The target was the thiamine biosynthesis protein ThiS from the Bacteroidota/Chlorobiota group: MSSPTDSSIPVTVNGDGRTVPEDYPLTELLRDLEIDPDNEDEAAGVAVALNESVVRRQDWEDVRLAEEDSIEIIQAQPGG

The starting antibody Fv, with heavy (H:) and light (L:) chains each numbered sequentially, was: VH: QITLKESGPTLVKPTQTLTLTCTVSGFSLTNYAIHWIRQPPGKALEWLGVIGFRGRARYNAAFMSRLTITKDNSKNQVVLTMNNMDPVDTATYYCARLDPDNTSFDYWGQGTLVTVSS VL: DIQMTQSPSSLSASVGDRVTITCKASQDIRDYLAWYQQKPGKAPKLLIYDASSLQTGVPDRFSGSGYGTDFTFTISSLQPEDIATYFCQQSRSSTPTFGQGTKLEIK

This is the structural model for those sequences.
């Protein structure tokens, strides 16, 4: 939920358009998608690309989304 | 086991178009980005571009007017097309897989030497 | 583009020697730094990622250190099979760049 003074920006997540608050943290987007970035088991096997550049899991907390960002999120299946 | 292998011509004349194919095995192209990297003889490796999980490509600005990278997930193939070849483009061309956990290239093809000469 | 400068460009050492190679980035890359080994006629092999983490299956005589702009790669006790060219690569920017390499020979 954006704050009352935030504007929304368009982004693409796995090919689907959506809007998020301006300067939205990547970690909050992951939580919106039911991936808890603080839970080691849930974050394991998740790959994230921002505009075709992979974002390391340890750096997810440093990423803020911008207008027209393209985010790709891949969850690998357990066991291989 | 995970493998990548480049195939295509080894000799190209100036102004011709180079087409190289990277055939992968042991992983899915829907889960990993594939990069093209070249190494001129005796020189540093040079990144050319990438094709991502969903098939969008991004290119090194120095080459983007001449490069196209595409893929066919069902054939396990990534294709590099480079137009208007010049003798300075002589290099060994590699395809490589990016490890999304650390952004390093964990698997490389054996490479193919492409010579551009009249 | 972020420029990666390695030194030395070549070196010769004896089996059992400690070998040190340095890599300097033209701007801060944090720990987005990898080290590769490349033997003649072969593809590069990843040894170190995230500046200091050892890739699975790589002997522990190989190590890396550094943060920011200055990075060091070390072979603690050189073995005959370590003859190769070694180079660094940054992944901090969206255009990865590579050092020019250090050719290691055994006396």
């Amino acid at each position: 939920m954006s704050s009352p003074t935030d504007s929304s920006i368009p982004v693409t997540v796995n090919g689907d358009g959506r809007t998020v608050p301006e300067d939205y943290p990547l970690t909050e987007l992951l939580r919106d998608l039911e991936i808890d970035p603080d839970n080691e088991d849930e974050a394991a096997g998740v790959a994230v690309a921002l505009n075709e550049s992979v974002v390391r899991r340890q750096d997810w907390e440093d990423v803020r989304l911008a207008e027209e960002d393209s985010i790709e999120i891949i969850q690998a299946q357990p066991g291989g | 086991q995970i493998t990548l292998k480049e195939s295509g011509p080894t000799l190209v004349k100036p102004t011709q178009t180079l087409t190289l194919t990277c055939t992968v095995s042991g992983f899915s192209l829907t889960n990993y980005a594939i990069h093209w990297i070249r190494q001129p003889p005796g020189k540093a490796l040079e990144w050319l571009g990438v094709i991502g999980f969903r098939g969008r490509a991004r290119y090194n600005a120095a080459f983007m007017s001449r490069l196209t990278i595409t893929k066919d997930n069902s054939k396990n193939q990534v294709v590099l097309t480079m137009n208007n070849m010049d003798p300075v483009d002589t290099a060994t061309y590699y395809c490589a897989r990016l490890d999304p956990d650390n952004t390093s290239f964990d698997y490389w093809g054996q490479g193919t030497l492409v010579t551009v000469s009249s | 583009d972020i420029q990666m400068t390695q030194s030395p460009s070549s070196l010769s050492a004896s089996v059992g020697d400690r070998v040190t190679i340095t890599c300097k980035a033209s701007q801060d890359i944090r720990d987005y730094l990898a080290w590769y080994q490349q033997k003649p006629g072969k593809a590069p092999k990843l040894l170190i990622y995230d500046a200091s983490s050892l890739q699975t299956g790589v002997p522990d005589r190989f190590s890396g250190s550094g943060y920011g702009t200055d990075f060091t790669f070390t072979i603690s006790s050189l073995q005959p099979e370590d003859i190769a060219t070694y180079f660094c690569q940054q992944s901090r920017s969206s255009t990865p760049t590579f050092g020019q390499g250090t050719k290691l020979e055994i006396k």

All structures and all gains or losses in binding described here were computed, and none was checked by experiment.

Step 1 introduced H:Arg58Lys/H:Leu98Phe/L:Tyr32Trp. H:Arg58 had hydrogen-bonded to target Ser53, H:Leu98 had rested on target Val54, and L:Tyr32 had lain against target Arg56 and Asp59, hydrogen-bonding to the latter. The variant came out far behind the starting design in the prediction. It could not be placed reliably on the target, and no single mutation could be blamed.

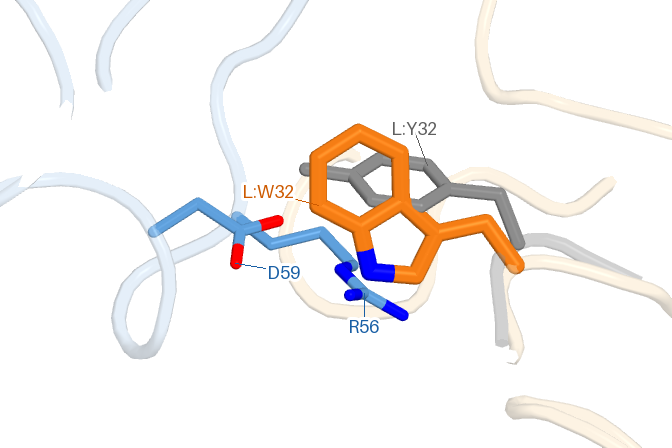
L:Tyr32Trp is overlaid on the earlier pose beside target Arg56 and Asp59, with the old side chain gray, the new one orange and target residues blue. In every panel, a dashed line is a polar contact in that particular model; some don't hold up in repeat predictions, and the text doesn't count them.

Step 2 tested H:Phe53Met/L:Arg30Tyr/L:Tyr32Leu. Besides the tyrosine, this replaced a ring covering target Ala47 and Ile74 and an arginine paired with target Asp59 and Asp62. The predicted effect was strongly negative. No dependable binding mode emerged, and lost nonpolar, ionic or hydrogen-bonding contacts could each have contributed.

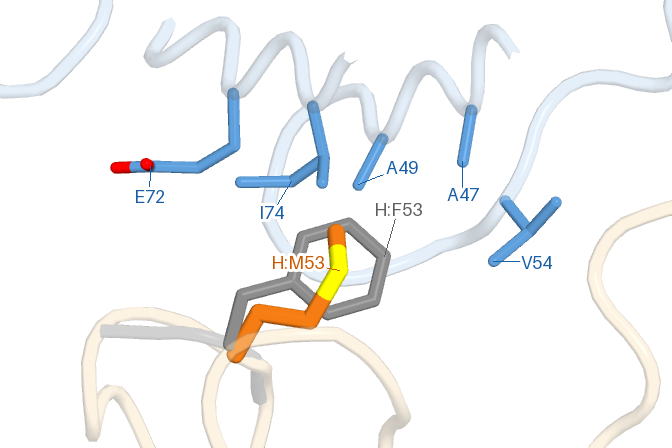
H:Phe53Met is overlaid on the earlier pose near target Ala47, Glu72 and Ile74.

In step 3, L:Tyr32Val alone altered the contact with target Arg56 and Asp59. This was a much poorer predicted binder than the starting design, still the current lead. Its placement was uncertain, but a short, nonpolar valine would probably neither cover the arginine nor bond to the aspartate.

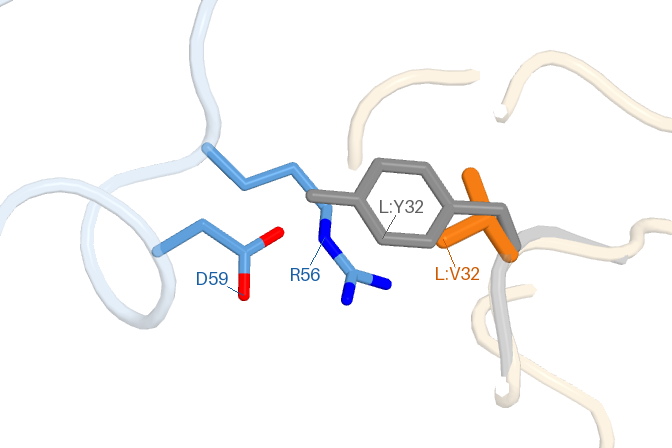
L:Tyr32Val is overlaid on the earlier pose with target Arg56 and Asp59.

Step 4, L:Asp31Tyr, replaced a salt-bridge partner of target Arg56. It came out behind in the prediction. Although the new contacts were unresolved, the result suggested that the target arginine benefited from a negative charge here.

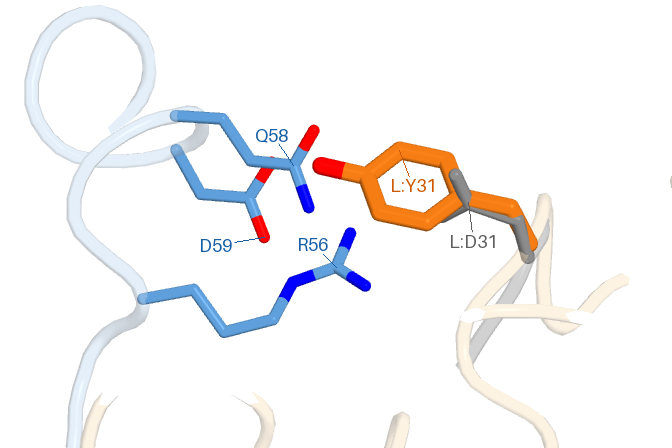
L:Asp31Tyr is overlaid on the earlier pose near target Arg56, Gln58 and Asp59.

Step 5 combined H:Thr30Gly/H:Asn102Leu/L:Asp50Gly. The heavy-chain residues had only grazed target Ile74 and Arg56, respectively, whereas L:Asp50 had formed a salt bridge with target Arg56 and a hydrogen bond with target Gln58. The predicted effect was negative, and the complex was poorly defined. Removal of the carboxylate was a plausible cause, though not an isolated one.

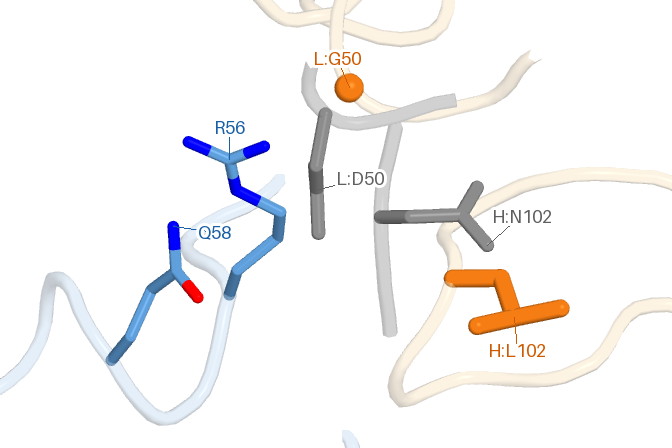
L:Asp50Gly and H:Asn102Leu are shown with target Arg56 and Gln58.

Step 6 made H:Leu98Met, where leucine had rested on target Val54. Predicted binding was essentially unchanged, and the current lead was retained. Methionine kept that contact while the pose shifted, suggesting that either aliphatic side chain could serve.

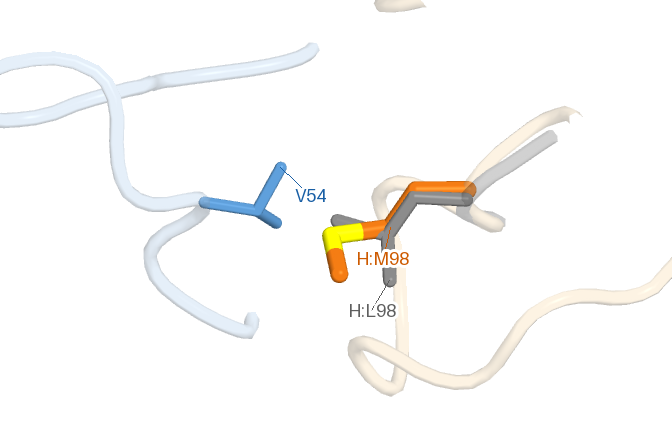
H:Leu98Met is shown with target Val54.

Step 7 applied H:Phe53Glu/H:Arg56Leu/H:Asp101Gly. H:Phe53 had covered target Ala47 and Ile74, H:Arg56 had lain along target Glu52 and hydrogen-bonded to target Ser70, and H:Asp101 had brushed target Val46 and Arg56. The variant was a poorer predicted binder. No reliable pose was found; placing a carboxylate at a nonpolar patch, or removing a cation beside a glutamate, might have been responsible.

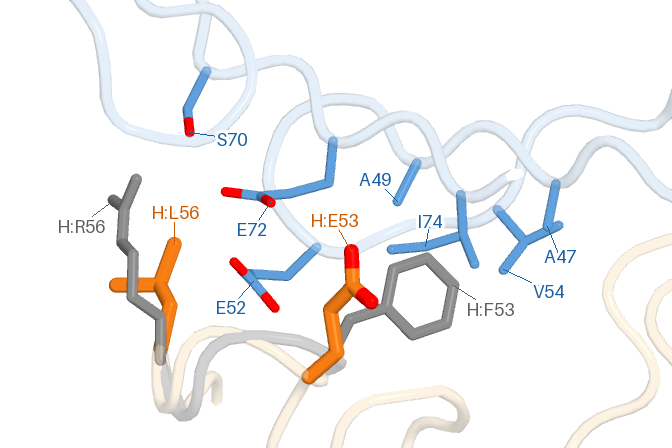
H:Phe53Glu and H:Arg56Leu are overlaid on the earlier pose near target Ala47, Glu52, Ser70 and Ile74.

Step 8, H:Arg56Lys/H:Thr103Lys, changed the same arginine and a threonine seated against target Val54 and Arg56. The prediction put it far behind the current lead. Its contacts could not be assigned, but H:Lys103 may have crowded the target valine or repelled the target arginine, and H:Lys56 may not have reproduced the guanidinium's interactions.

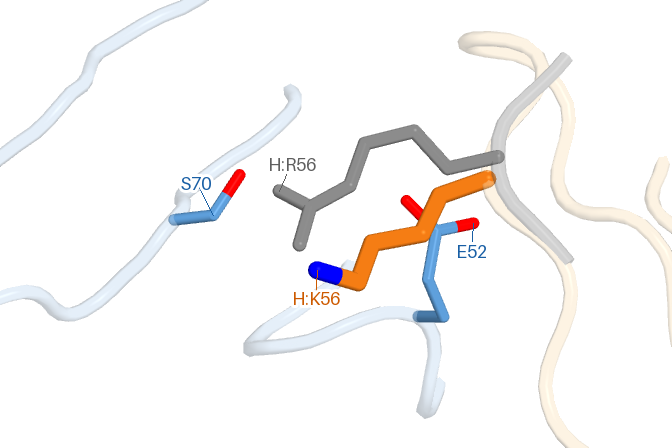
H:Arg56Lys is overlaid on the earlier pose with target Glu52 and Ser70.

Step 9 examined L:Tyr32His, at the ring lying against target Arg56 and hydrogen-bonded to target Asp59. The predicted effect was positive, and the variant became the current lead. Histidine hydrogen-bonded to both residues and still lay against the arginine. Nearby, L:Arg30 lost its salt bridge to target Asp59 but also its like-charge approach to target Arg56. A compact polar ring apparently suited this charged site, consistent with the losses of the variants carrying valine, leucine or bulky tryptophan.

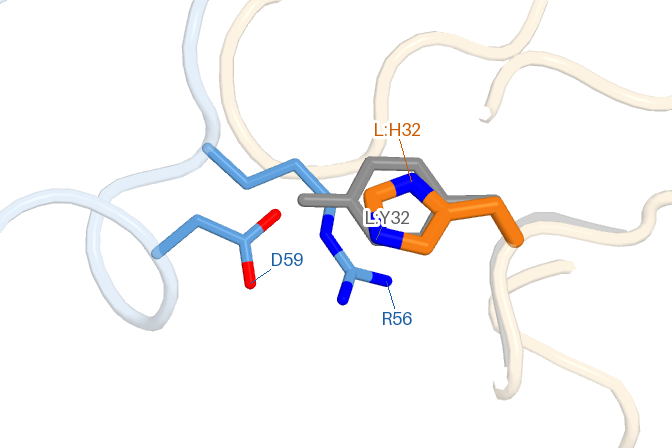
L:Tyr32His is shown with target Arg56 and Asp59.

On this background, step 10 made L:Asp31Thr, again replacing an ionic partner of target Arg56. It was a far poorer predicted binder, with no well-defined pose. Since both a large and a small neutral residue had lost ground here, charge was probably what mattered.

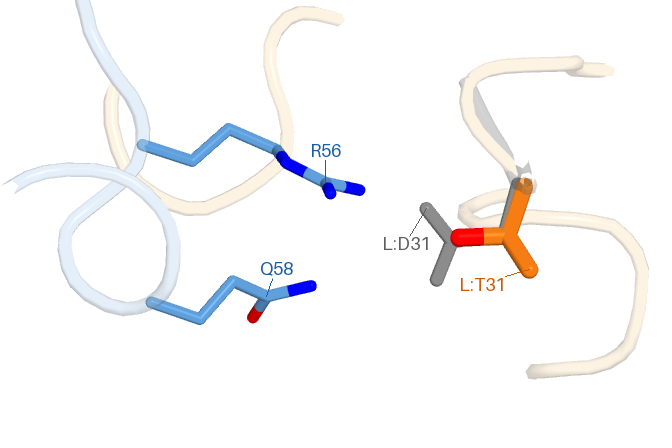
L:Asp31Thr is overlaid on the earlier pose with target Arg56 and Gln58.

Step 11 introduced H:Asn31Asp/H:Asp101Glu/L:Ser94Arg. H:Asn31 had contacted target Ile74 and Ala76, H:Asp101 had skimmed target Arg56 and Gln58, and L:Ser94 had just reached target Ser53. The predicted effect was strongly negative. The modelled complex was too uncertain to explain why.

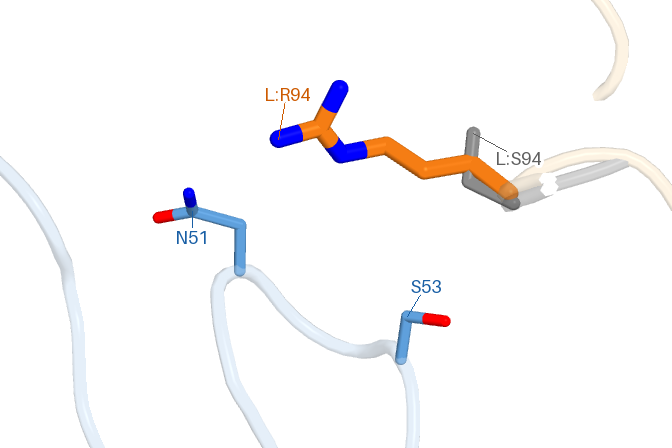
L:Ser94Arg is overlaid on the earlier pose with target Asn51 and Ser53.

Step 12 tested H:Asn31Asp/H:Ala33Leu/H:Asp101Glu, repeating two of those mutations and changing an alanine that had no consistent target contact. It came out ahead in the prediction, and all three mutations entered the current lead. H:Leu33 reached target Val54, H:Asp31 only grazed target Ile74, and H:Glu101 lightly touched target Arg56, Arg57 and Gln58. Target Glu72 gained contact with H:Phe53 and a backbone hydrogen bond with H:Arg54, while L:Arg30 regained its bridge to target Asp59. The contrast with step 11 could have reflected the added leucine, the retention of L:Ser94, or both.

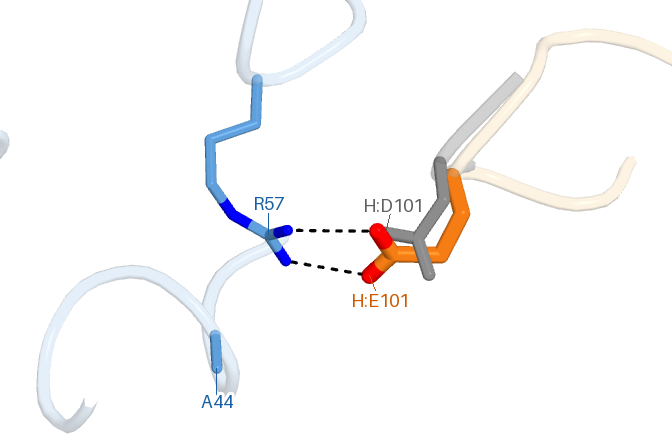
H:Asp101Glu is shown with target Ala44 and Arg57.

Step 13 combined H:Asp31Trp/H:Arg56Tyr/L:Arg30Tyr. H:Asp31 had grazed target Ile74, H:Arg56 had lain along target Glu52, and L:Arg30 had paired with target Asp59 and Asp62. The result was a much poorer predicted binder. Tryptophan covered target Ile74, Gln75 and Ala76, but H:Tyr56 scarcely reached target Glu52, L:Tyr30 made no lasting contact, and H:Leu33 left target Val54. Removing arginines that faced acidic residues probably outweighed any benefit from the tryptophan.

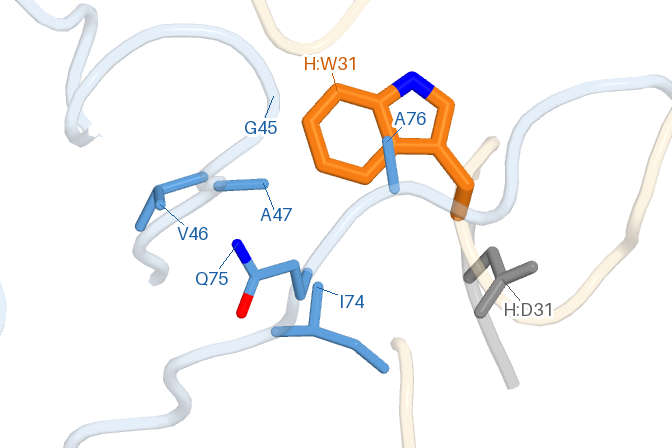
H:Asp31Trp is shown with target Gly45 to Ala47 and Ile74 to Ala76.

Step 14, H:Thr103Val/L:Ser94Arg, changed the threonine against target Val54 and Arg56 and the serine bordering target Ser53. It came out behind in the prediction. Valine kept the threonine's contacts, and arginine merely brushed target Asn51 and Ser53. These contacts did not explain the loss, although L:Ser94Arg had now appeared in two losing variants.

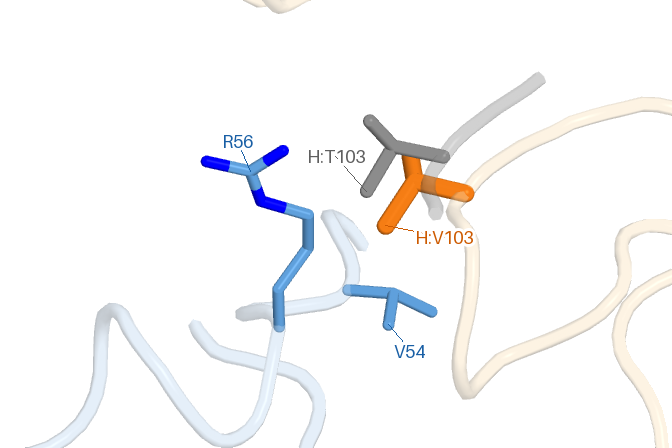
H:Thr103Val is shown with target Val54 and Arg56.

Step 15 applied H:Phe53His/H:Arg54Leu. In the current lead, H:Phe53 had covered target Ala49, Glu72 and Ile74, and H:Arg54 had lain against target Asn14 and Glu72. The predicted effect was strongly negative. Histidine no longer reached target Ala49. The new leucine kept the target Asn14 contact and the backbone hydrogen bond to target Glu72 but no longer lay against that glutamate, and H:Leu33 lost target Val54. A more polar ring on the nonpolar patch and a missing cation beside the glutamate were both plausible causes.

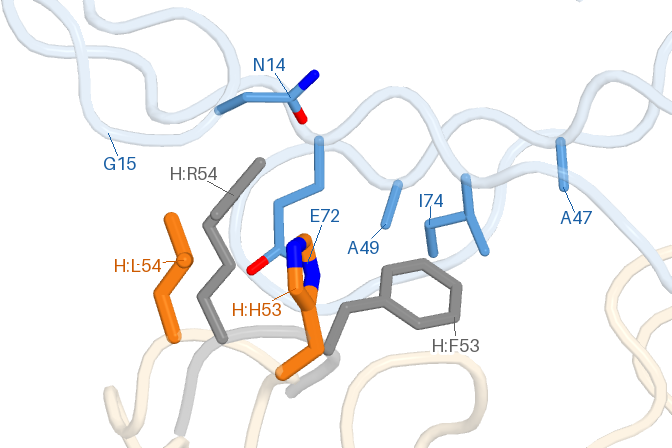
H:Phe53His and H:Arg54Leu are shown near target Asn14, Ala49, Glu72 and Ile74.

Step 16 paired H:Asp31Trp/H:Thr103Val, replacing the aspartate that grazed target Ile74 and the threonine against target Val54 and Arg56. The variant was a better predicted binder and became the current lead. Tryptophan spread across target Gly45, Val46, Ala47, Ile74, Gln75 and Ala76, while valine preserved the threonine's contacts. H:Arg58 settled against target Ser53 and H:Pro100 against target Val54, although H:Leu33 lost that valine and L:Arg30 its bridge to target Asp59. Surface burial by the indole was the likeliest benefit, but neither mutation was tested alone. Their success together suggested that the accompanying mutations had caused the losses in steps 13 and 14.

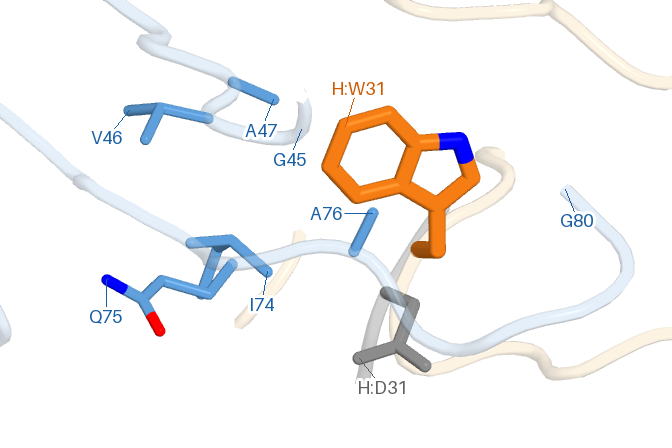
H:Asp31Trp is shown with target Gly45 to Ala47, Ile74 to Ala76, and Gly80.

The best design overall carried H:Asn31Trp/H:Ala33Leu/H:Asp101Glu/H:Thr103Val/L:Tyr32His. It came out far ahead of the starting design in the prediction, with an interface modelled at moderate confidence. Its sequence was: VH: QITLKESGPTLVKPTQTLTLTCTVSGFSLTWYLIHWIRQPPGKALEWLGVIGFRGRARYNAAFMSRLTITKDNSKNQVVLTMNNMDPVDTATYYCARLDPENVSFDYWGQGTLVTVSS VL: DIQMTQSPSSLSASVGDRVTITCKASQDIRDHLAWYQQKPGKAPKLLIYDASSLQTGVPDRFSGSGYGTDFTFTISSLQPEDIATYFCQQSRSSTPTFGQGTKLEIK

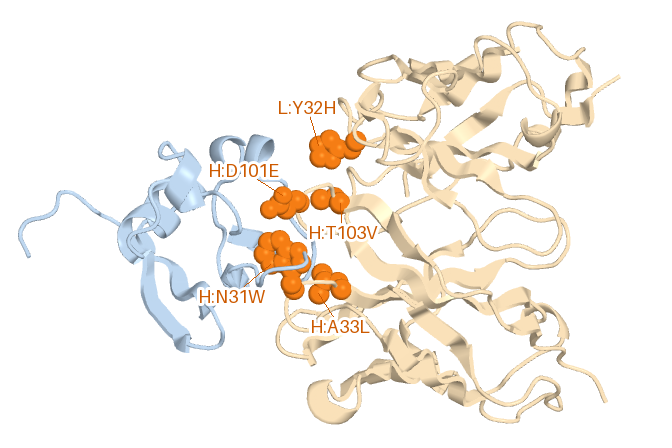
The final complex is shown with the target pale blue, the binder pale orange and the side chains differing from the start as orange spheres.

Taken together, the predictions favored nonpolar cover for target Ala47, Ala49, Val54 and Ile74. This came from the large aromatics H:Trp31 and H:Phe53 and the aliphatic H:Leu98, H:Pro100 and H:Val103, with methionine tolerated in place of H:Leu98. Around that patch they favored complementary charge: L:Asp31 and L:Asp50 for target Arg56, H:Arg54 for target Glu72, H:Arg56 for target Glu52, and L:Arg30 for target Asp62. Hydrogen bonds completed the interface, with the compact ring of L:His32 engaging target Arg56 and Asp59, and H:Arg58 the backbone of target Asn51 and Glu52. The predictions most clearly disfavored neutral replacements of L:Asp31 and a small nonpolar residue in place of L:His32. On the weaker evidence of combined mutations, they also argued against replacing H:Phe53, L:Asp50 or the interface arginines, and against adding positive charge as H:Lys103 or L:Arg94.